User: One loop glutamate on the target, a phosphotyrosine protein phosphatase I domain-containing protein, meets side chains from every CDR of this nanobody.

Target: MKNVLFVCSQNRLRSPTAEQVFATYPNIEVASAGTNNDAETPLDAELVRWADIIFVMEKAHRGKLQRRFKSDLRARLICLDIPDEYDYMDPRLIEILKTKVPRFLPAAS

Starting nanobody: QLQLVESGGGLVQAGGSMRLSCAASRNIEYLSMGWHRQAPGKQRELVAKIRNRLTLYADSVKGRFTISRDNTKNTVYLQMNSLKVEDTAVYYCAAFDYPENADYWGQGTQVTVSS

Co-folded model of the target and the binder:
Amino acid sequence: MKNVLFVCSQNRLRSPTAEQVFATYPNIEVASAGTNNDAETPLDAELVRWADIIFVMEKAHRGKLQRRFKSDLRARLICLDIPDEYDYMDPRLIEILKTKVPRFLPAAS
Amino acid sequence: QLQLVESGGGLVQAGGSMRLSCAASRNIEYLSMGWHRQAPGKQRELVAKIRNRLTLYADSVKGRFTISRDNTKNTVYLQMNSLKVEDTAVYYCAAFDYPENADYWGQGTQVTVSS
């Protein structure tokens, strides 16, 4: 069982889409958050400590997470390089996520 | 459109308990919902949030407050224990609807903690 956290800026479009896409994936718990203080669910130290794997959408998110949560960061941190160009549940975003994410997750049965 | 109606506020002595309820006008299963509060002269702050299986709390309320939901009643609850005078505020229910990209707010319920 692995705790998987998806992170973008506002937690309204990309990271909630990723959370939804992988909600039923076996052997993981999923959540999402945003790096901005006004995000729908702002990232905090508790979420960072909770995660075993953190997926960020952009390199800027990775840098901000590392600066703010240096001592709490124990998770494997992976940047997906997905730009802020997609609405919630955009089929193109879903396909990108299904292509890039599963190889980092525990084996499906 | 989503409407949120808070209830359960009132006056309570420090050390006491109170439960707030937020009834939604439609299904809440896929909403991000939570409680915020605003004390006089202060900015509104997040108290607790629930989405899927994730619950989040402000540091000031951890261990004392519990957020929960009942999807069959379209209601979110905030159980507040070990109340302090500094918990005095107007408490607002809030929801975010991801498909609509829209925030919704209740009208607020006053919680007053007397010493």

How do they fit together?

Expert: Structures and outcomes here are all computed from modelled complexes, not measured. Numbering runs sequentially along each chain, without an antibody scheme.

That glutamate is target E40, contacted by binder S32, K49, F96 and Y98. Binder R51 hydrogen-bonds to target N11, S32 and T41 and forms a salt bridge with E19, while binder D103 pairs with target R12.

User: What does R51K, in CDR2, do?

Expert: It comes out behind the start in the prediction. Lysine keeps the charge that arginine offers target E19, but the model cannot place this candidate reliably, so contacts don't explain the loss.

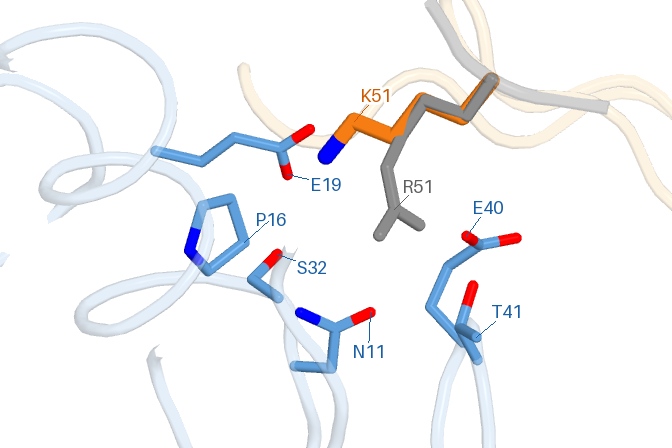
R51K is overlaid on the earlier pose near target N11, E19, S32 and T41, with the old side chain gray, the new orange and target residues blue. These views use one predicted model apiece and draw its polar contacts as dashes; some don't hold up in repeat predictions, and the text doesn't count them.

User: And S32G/L54M, in CDR1 and CDR2?

Expert: The pair is expected to hurt. Glycine removes the binder hydroxyl available to target E40, and methionine replaces a leucine resting against target A31 and L47. No dependable pose emerges, and either replacement could be responsible.

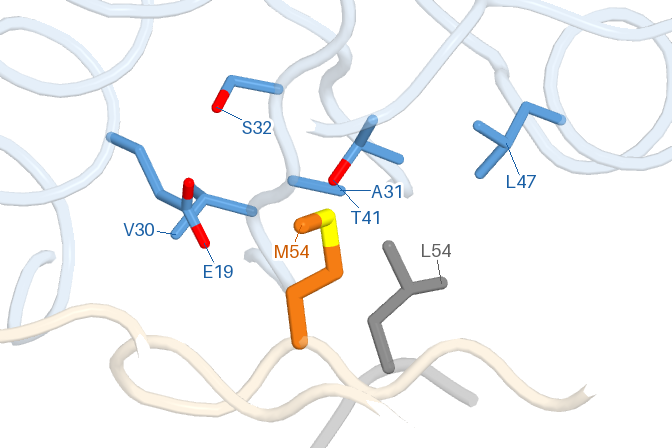
L54M is shown with target V30, A31 and L47.

User: What about R51D?

Expert: It is predicted to weaken binding. The new geometry is uncertain, but a carboxylate where arginine pairs with target E19 would plausibly be repelled.

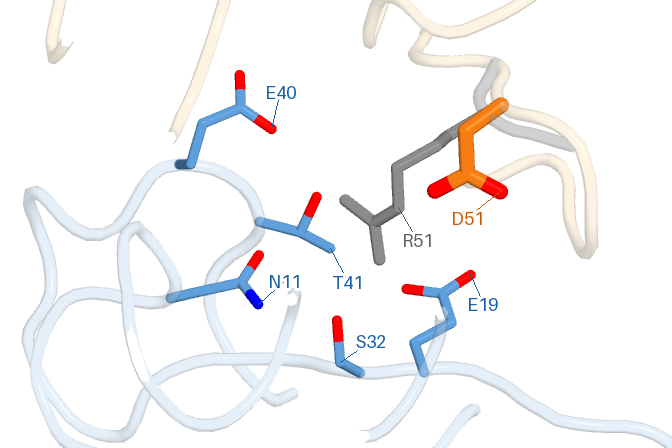
R51D is laid onto the earlier pose beside target N11, E19, S32 and T41.

User: How does R51Q fare together with Y98M in CDR3?

Expert: This candidate is less likely to bind, by the model, and the start remains the current lead. Glutamine lacks the charge for target E19, and methionine lacks the ring that lies against target R12, P16 and Y88. The pose is unresolved, and the two effects can't be separated.

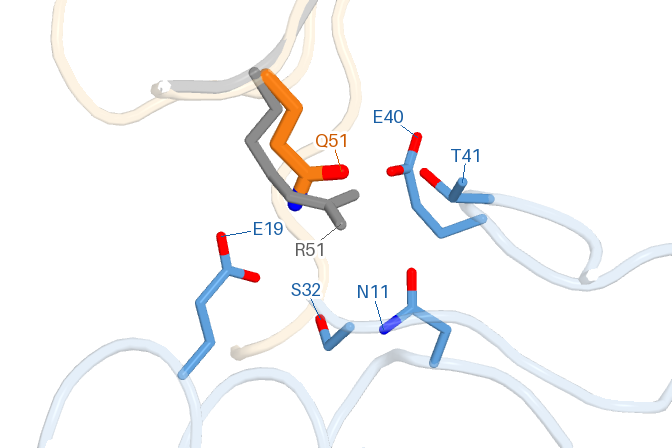
R51Q is superimposed on the earlier pose near target N11, E19, S32 and T41.

User: What happens with Y98F/P99Q, both in CDR3?

Expert: It comes out ahead in the prediction and becomes the current lead. F98 gives up tyrosine's hydrogen bond to target E40 and packs against it instead, while still meeting R12, P16 and Y88. Q99 only grazes target Y88, where proline sits snugly, and binder S32 and K49 gain packing against E40. The hydroxyl seems dispensable, though neither replacement can take the credit alone.

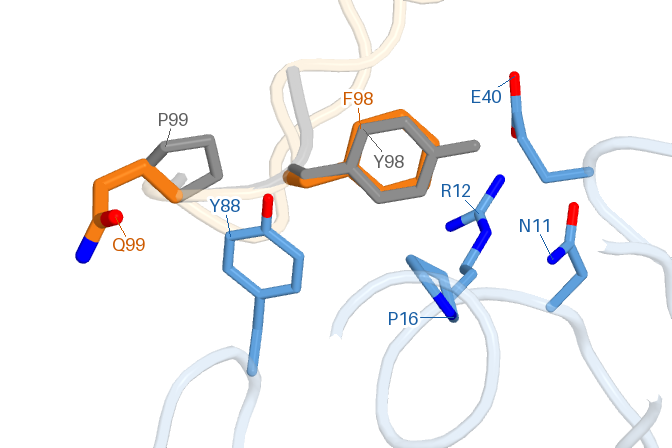
Y98F/P99Q appears with target R12, P16, E40 and Y88.

User: And F96K/D103W, in the same loop?

Expert: It is predicted to be deleterious. In the current lead, F96 lies against target R12 and E40, and D103 pairs with R12 despite sitting near the like-charged E40. No trustworthy pose results, but adding a positive charge beside R12 while removing its acidic partner may be costly.

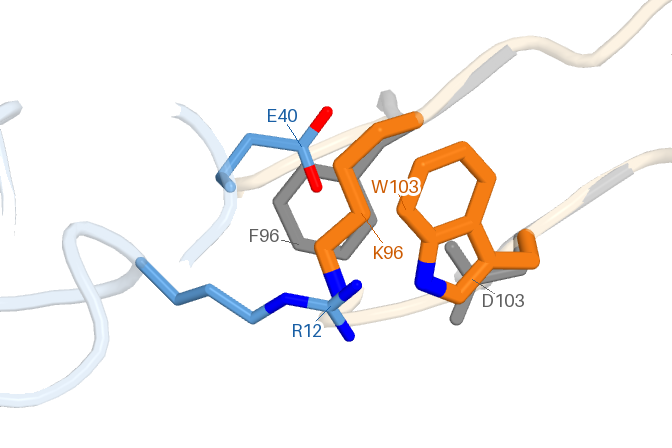
F96K/D103W is overlaid on the earlier pose with target R12 and E40.

User: What about L56E/F96Y, spanning CDR2 and CDR3?

Expert: That falls far behind in the prediction, with no settled pose. A charge replaces the leucine touching target P42, and the ring against target R12 and E40 acquires a hydroxyl. Either added polar group might disturb the packing.

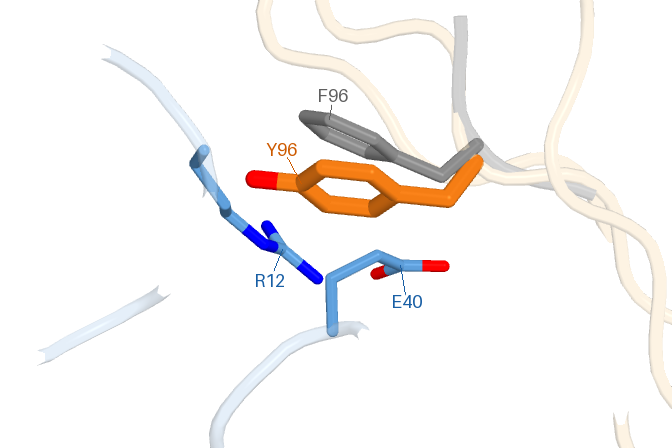
F96Y is laid onto the earlier pose beside target R12 and E40.

User: How does R51L/D103L do?

Expert: It is expected to hurt badly. The model finds no convincing placement, and leucines can supply neither the salt bridges to target E19 and R12 nor the side-chain hydrogen bonds of binder R51. These polar surroundings probably suit hydrocarbon poorly.

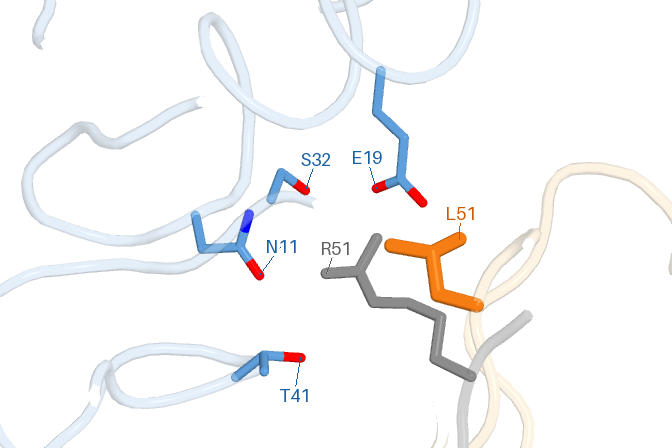
R51L is shown among target N11, E19, S32 and T41.

User: And R53Y/F98K?

Expert: Binding is predicted to weaken greatly. In CDR2, tyrosine removes the charge paired with target E29, while lysine puts a flexible cation in place of the ring beside target R12, P16 and Y88. Both are plausible costs, though the new contacts are unknown.

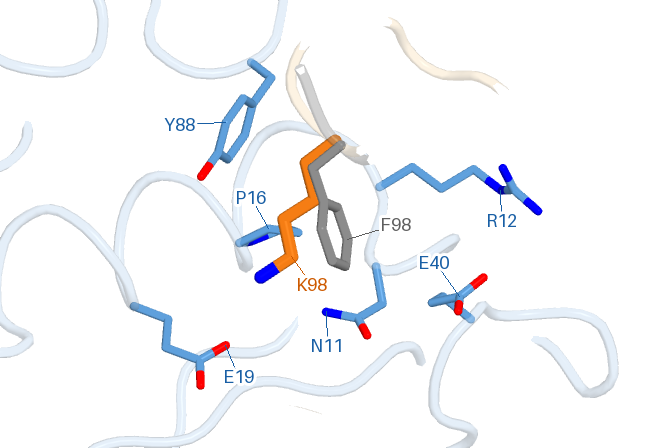
F98K appears with target R12, P16, E40 and Y88.

User: What does R51K/A102K give?

Expert: It is predicted to be beneficial, so both replacements join Y98F/P99Q in the current lead. K51 keeps the hydrogen bonds to target N11, S32 and T41, although the E19 salt bridge is absent from this pose. Binder position 102, in CDR3, has no consistent target contact before or after.

The contacts don't explain the gain. Since R51K alone falls behind on the starting design, the difference could lie in A102K, the earlier CDR3 replacements, or their combination.

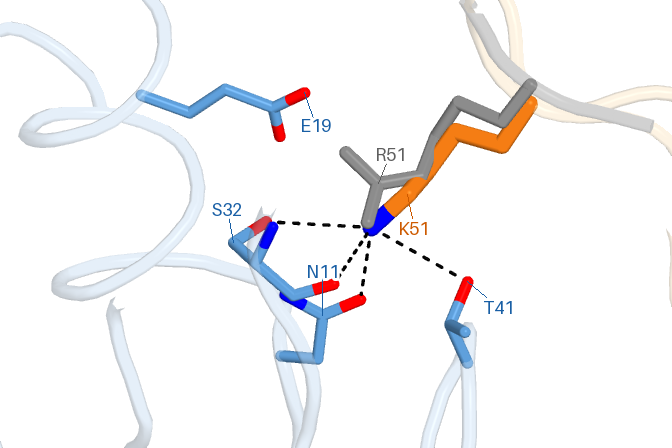
R51K is shown with target N11, E19, S32 and T41.

User: What about K51N/F98H?

Expert: By the model, it is much less likely to bind. Its placement is unclear, but asparagine may be too short to reach lysine's partners, target N11, S32 and T41, and histidine offers target P16 and Y88 a smaller, more polar ring.

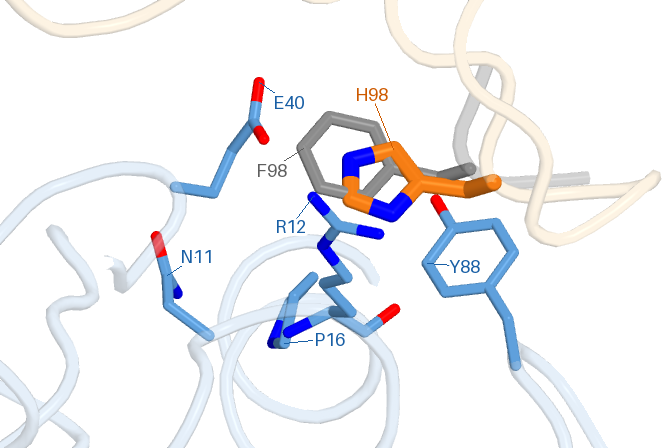
F98H appears beside target R12, P16, E40 and Y88.

User: And F96N/F98N?

Expert: This pair is predicted to be strongly deleterious and yields no reliable pose. Both rings become small amides, which presumably cannot cover the surface formed by target R12, P16, E40 and Y88.

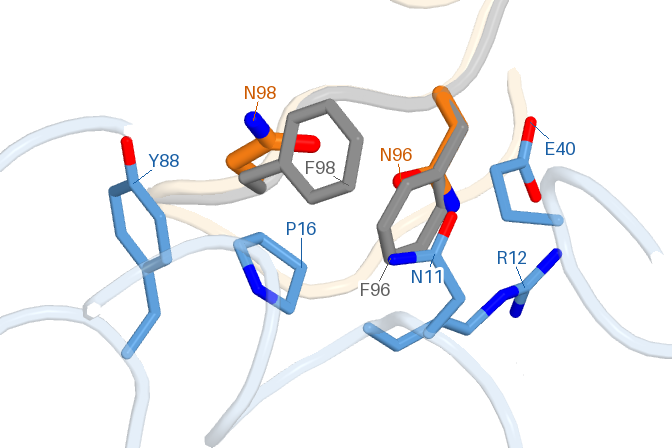
F96N/F98N is superimposed on the earlier pose near target R12, P16, E40 and Y88.

User: How does S32K/F98L compare?

Expert: It trails the current lead by a wide margin in the prediction. Binder S32 sits against target E40 and hydrogen-bonds to it, so lysine might crowd that spot despite its complementary charge. Leucine stays hydrophobic but lacks the flat face that F98 presents to the target. Without a credible pose, both explanations are tentative.

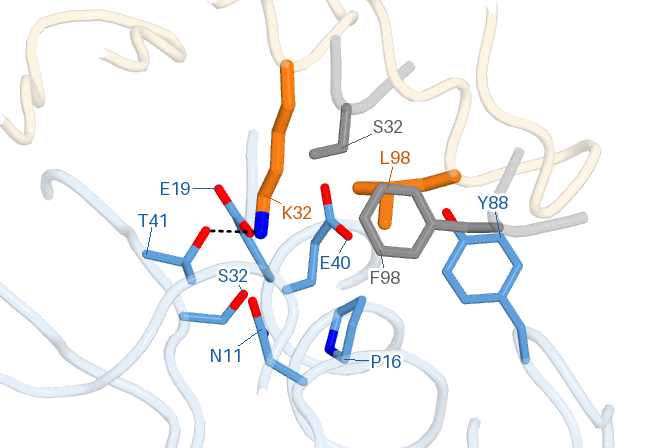
S32K/F98L is shown with target P16, E19, E40 and Y88.

User: What does L56W do?

Expert: It is predicted to strengthen binding greatly and is carried into the current lead. Leucine by now only brushes target P42, whereas tryptophan lies across T41, P42 and D44, with hydrogen bonds to D44 and the P42 backbone. Binder framework residue L46 also gains contact with P42. This replacement is isolated, so the gain is its own, probably because the indole brings both a broad surface and a hydrogen-bond donor to this target loop.

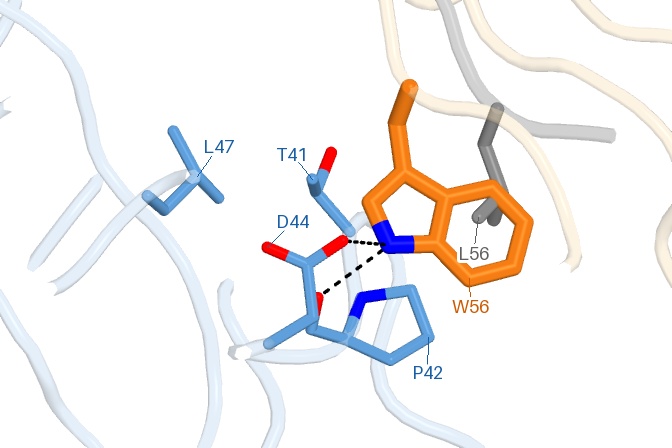
L56W appears with target T41, P42, D44 and L47.

User: And K49N, in CDR2?

Expert: It is predicted to be about neutral, and the current lead keeps K49. Lysine packs against target E40, forms a salt bridge with it and hydrogen-bonds to its backbone, while asparagine hardly reaches E40 or T41. Binder K51 also loses its bond to target N11, and binder L54 its contact with target A31. The contacts don't explain why these losses cost so little.

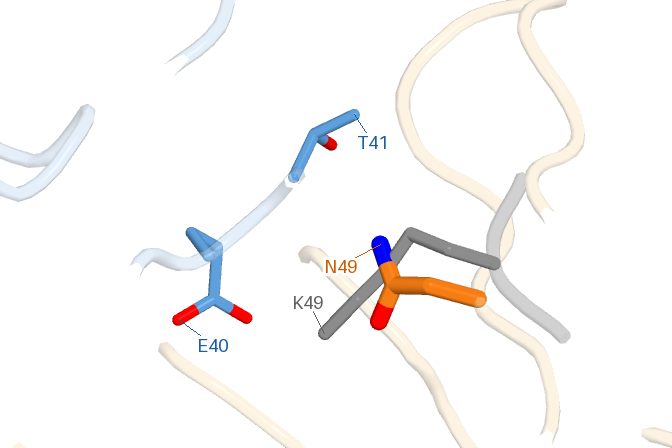
K49N is shown beside target E40 and T41.

User: What about L54K/F98V?

Expert: It is expected to hurt considerably, and the model settles on no clear arrangement. Lysine brings a charge to where leucine rests on target A31 and W50, and valine is probably too small to span target R12, P16 and Y88 as phenylalanine does.

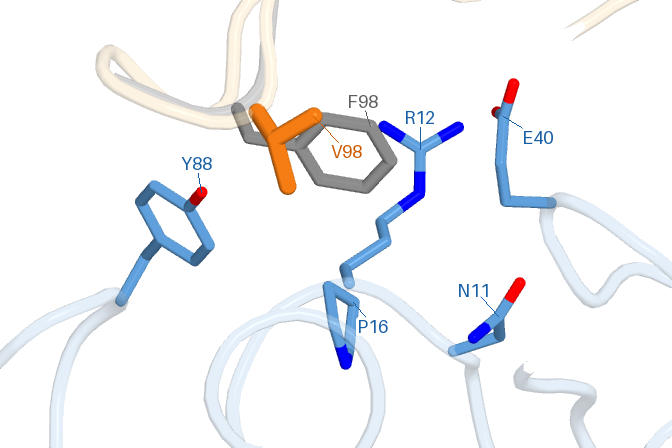
F98V appears with target R12, P16, E40 and Y88.

User: Which design stands best overall?

Expert: The one carrying R51K/L56W/Y98F/P99Q/A102K, which comes out far ahead of the start in the prediction.

Final nanobody: QLQLVESGGGLVQAGGSMRLSCAASRNIEYLSMGWHRQAPGKQRELVAKIKNRLTWYADSVKGRFTISRDNTKNTVYLQMNSLKVEDTAVYYCAAFDFQENKDYWGQGTQVTVSS

Its interface is modelled with moderate confidence. In this pose, binder K51 does form the salt bridge with target E19, and binder Q99 rests against target Y88.

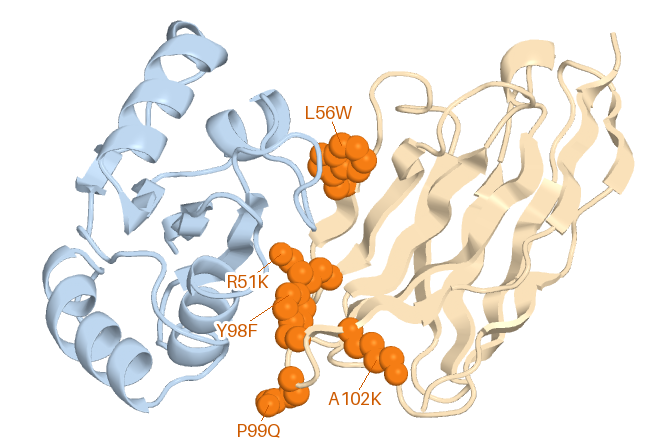
The whole final complex is shown with the target pale blue, the binder pale orange and side chains that differ from the start as orange spheres.

User: So what does this target want from a binder?

Expert: The predictions most clearly favor tryptophan at binder position 56, covering target T41, P42 and D44. They also favor a long, positive hydrogen-bond donor at 51, facing target N11, E19, S32 and T41, with the choice of arginine or lysine apparently depending on the rest of the sequence.

Phenylalanines at binder 96 and 98 suit the surface around target R12. The best design also keeps a small serine at 32 beside target E40, leucine at 54 against target A31 and W50, and aspartate at 103 for target R12. Evidence for all of these comes from paired replacements, so it is less direct. Binder position 49 tolerates asparagine despite the lost salt bridge.

The predictions argue against acidic or neutral residues at 51, against small, aliphatic or strongly polar substitutes for the ring at 98, and, more tentatively, against charges at the packing positions 54, 56 and 96.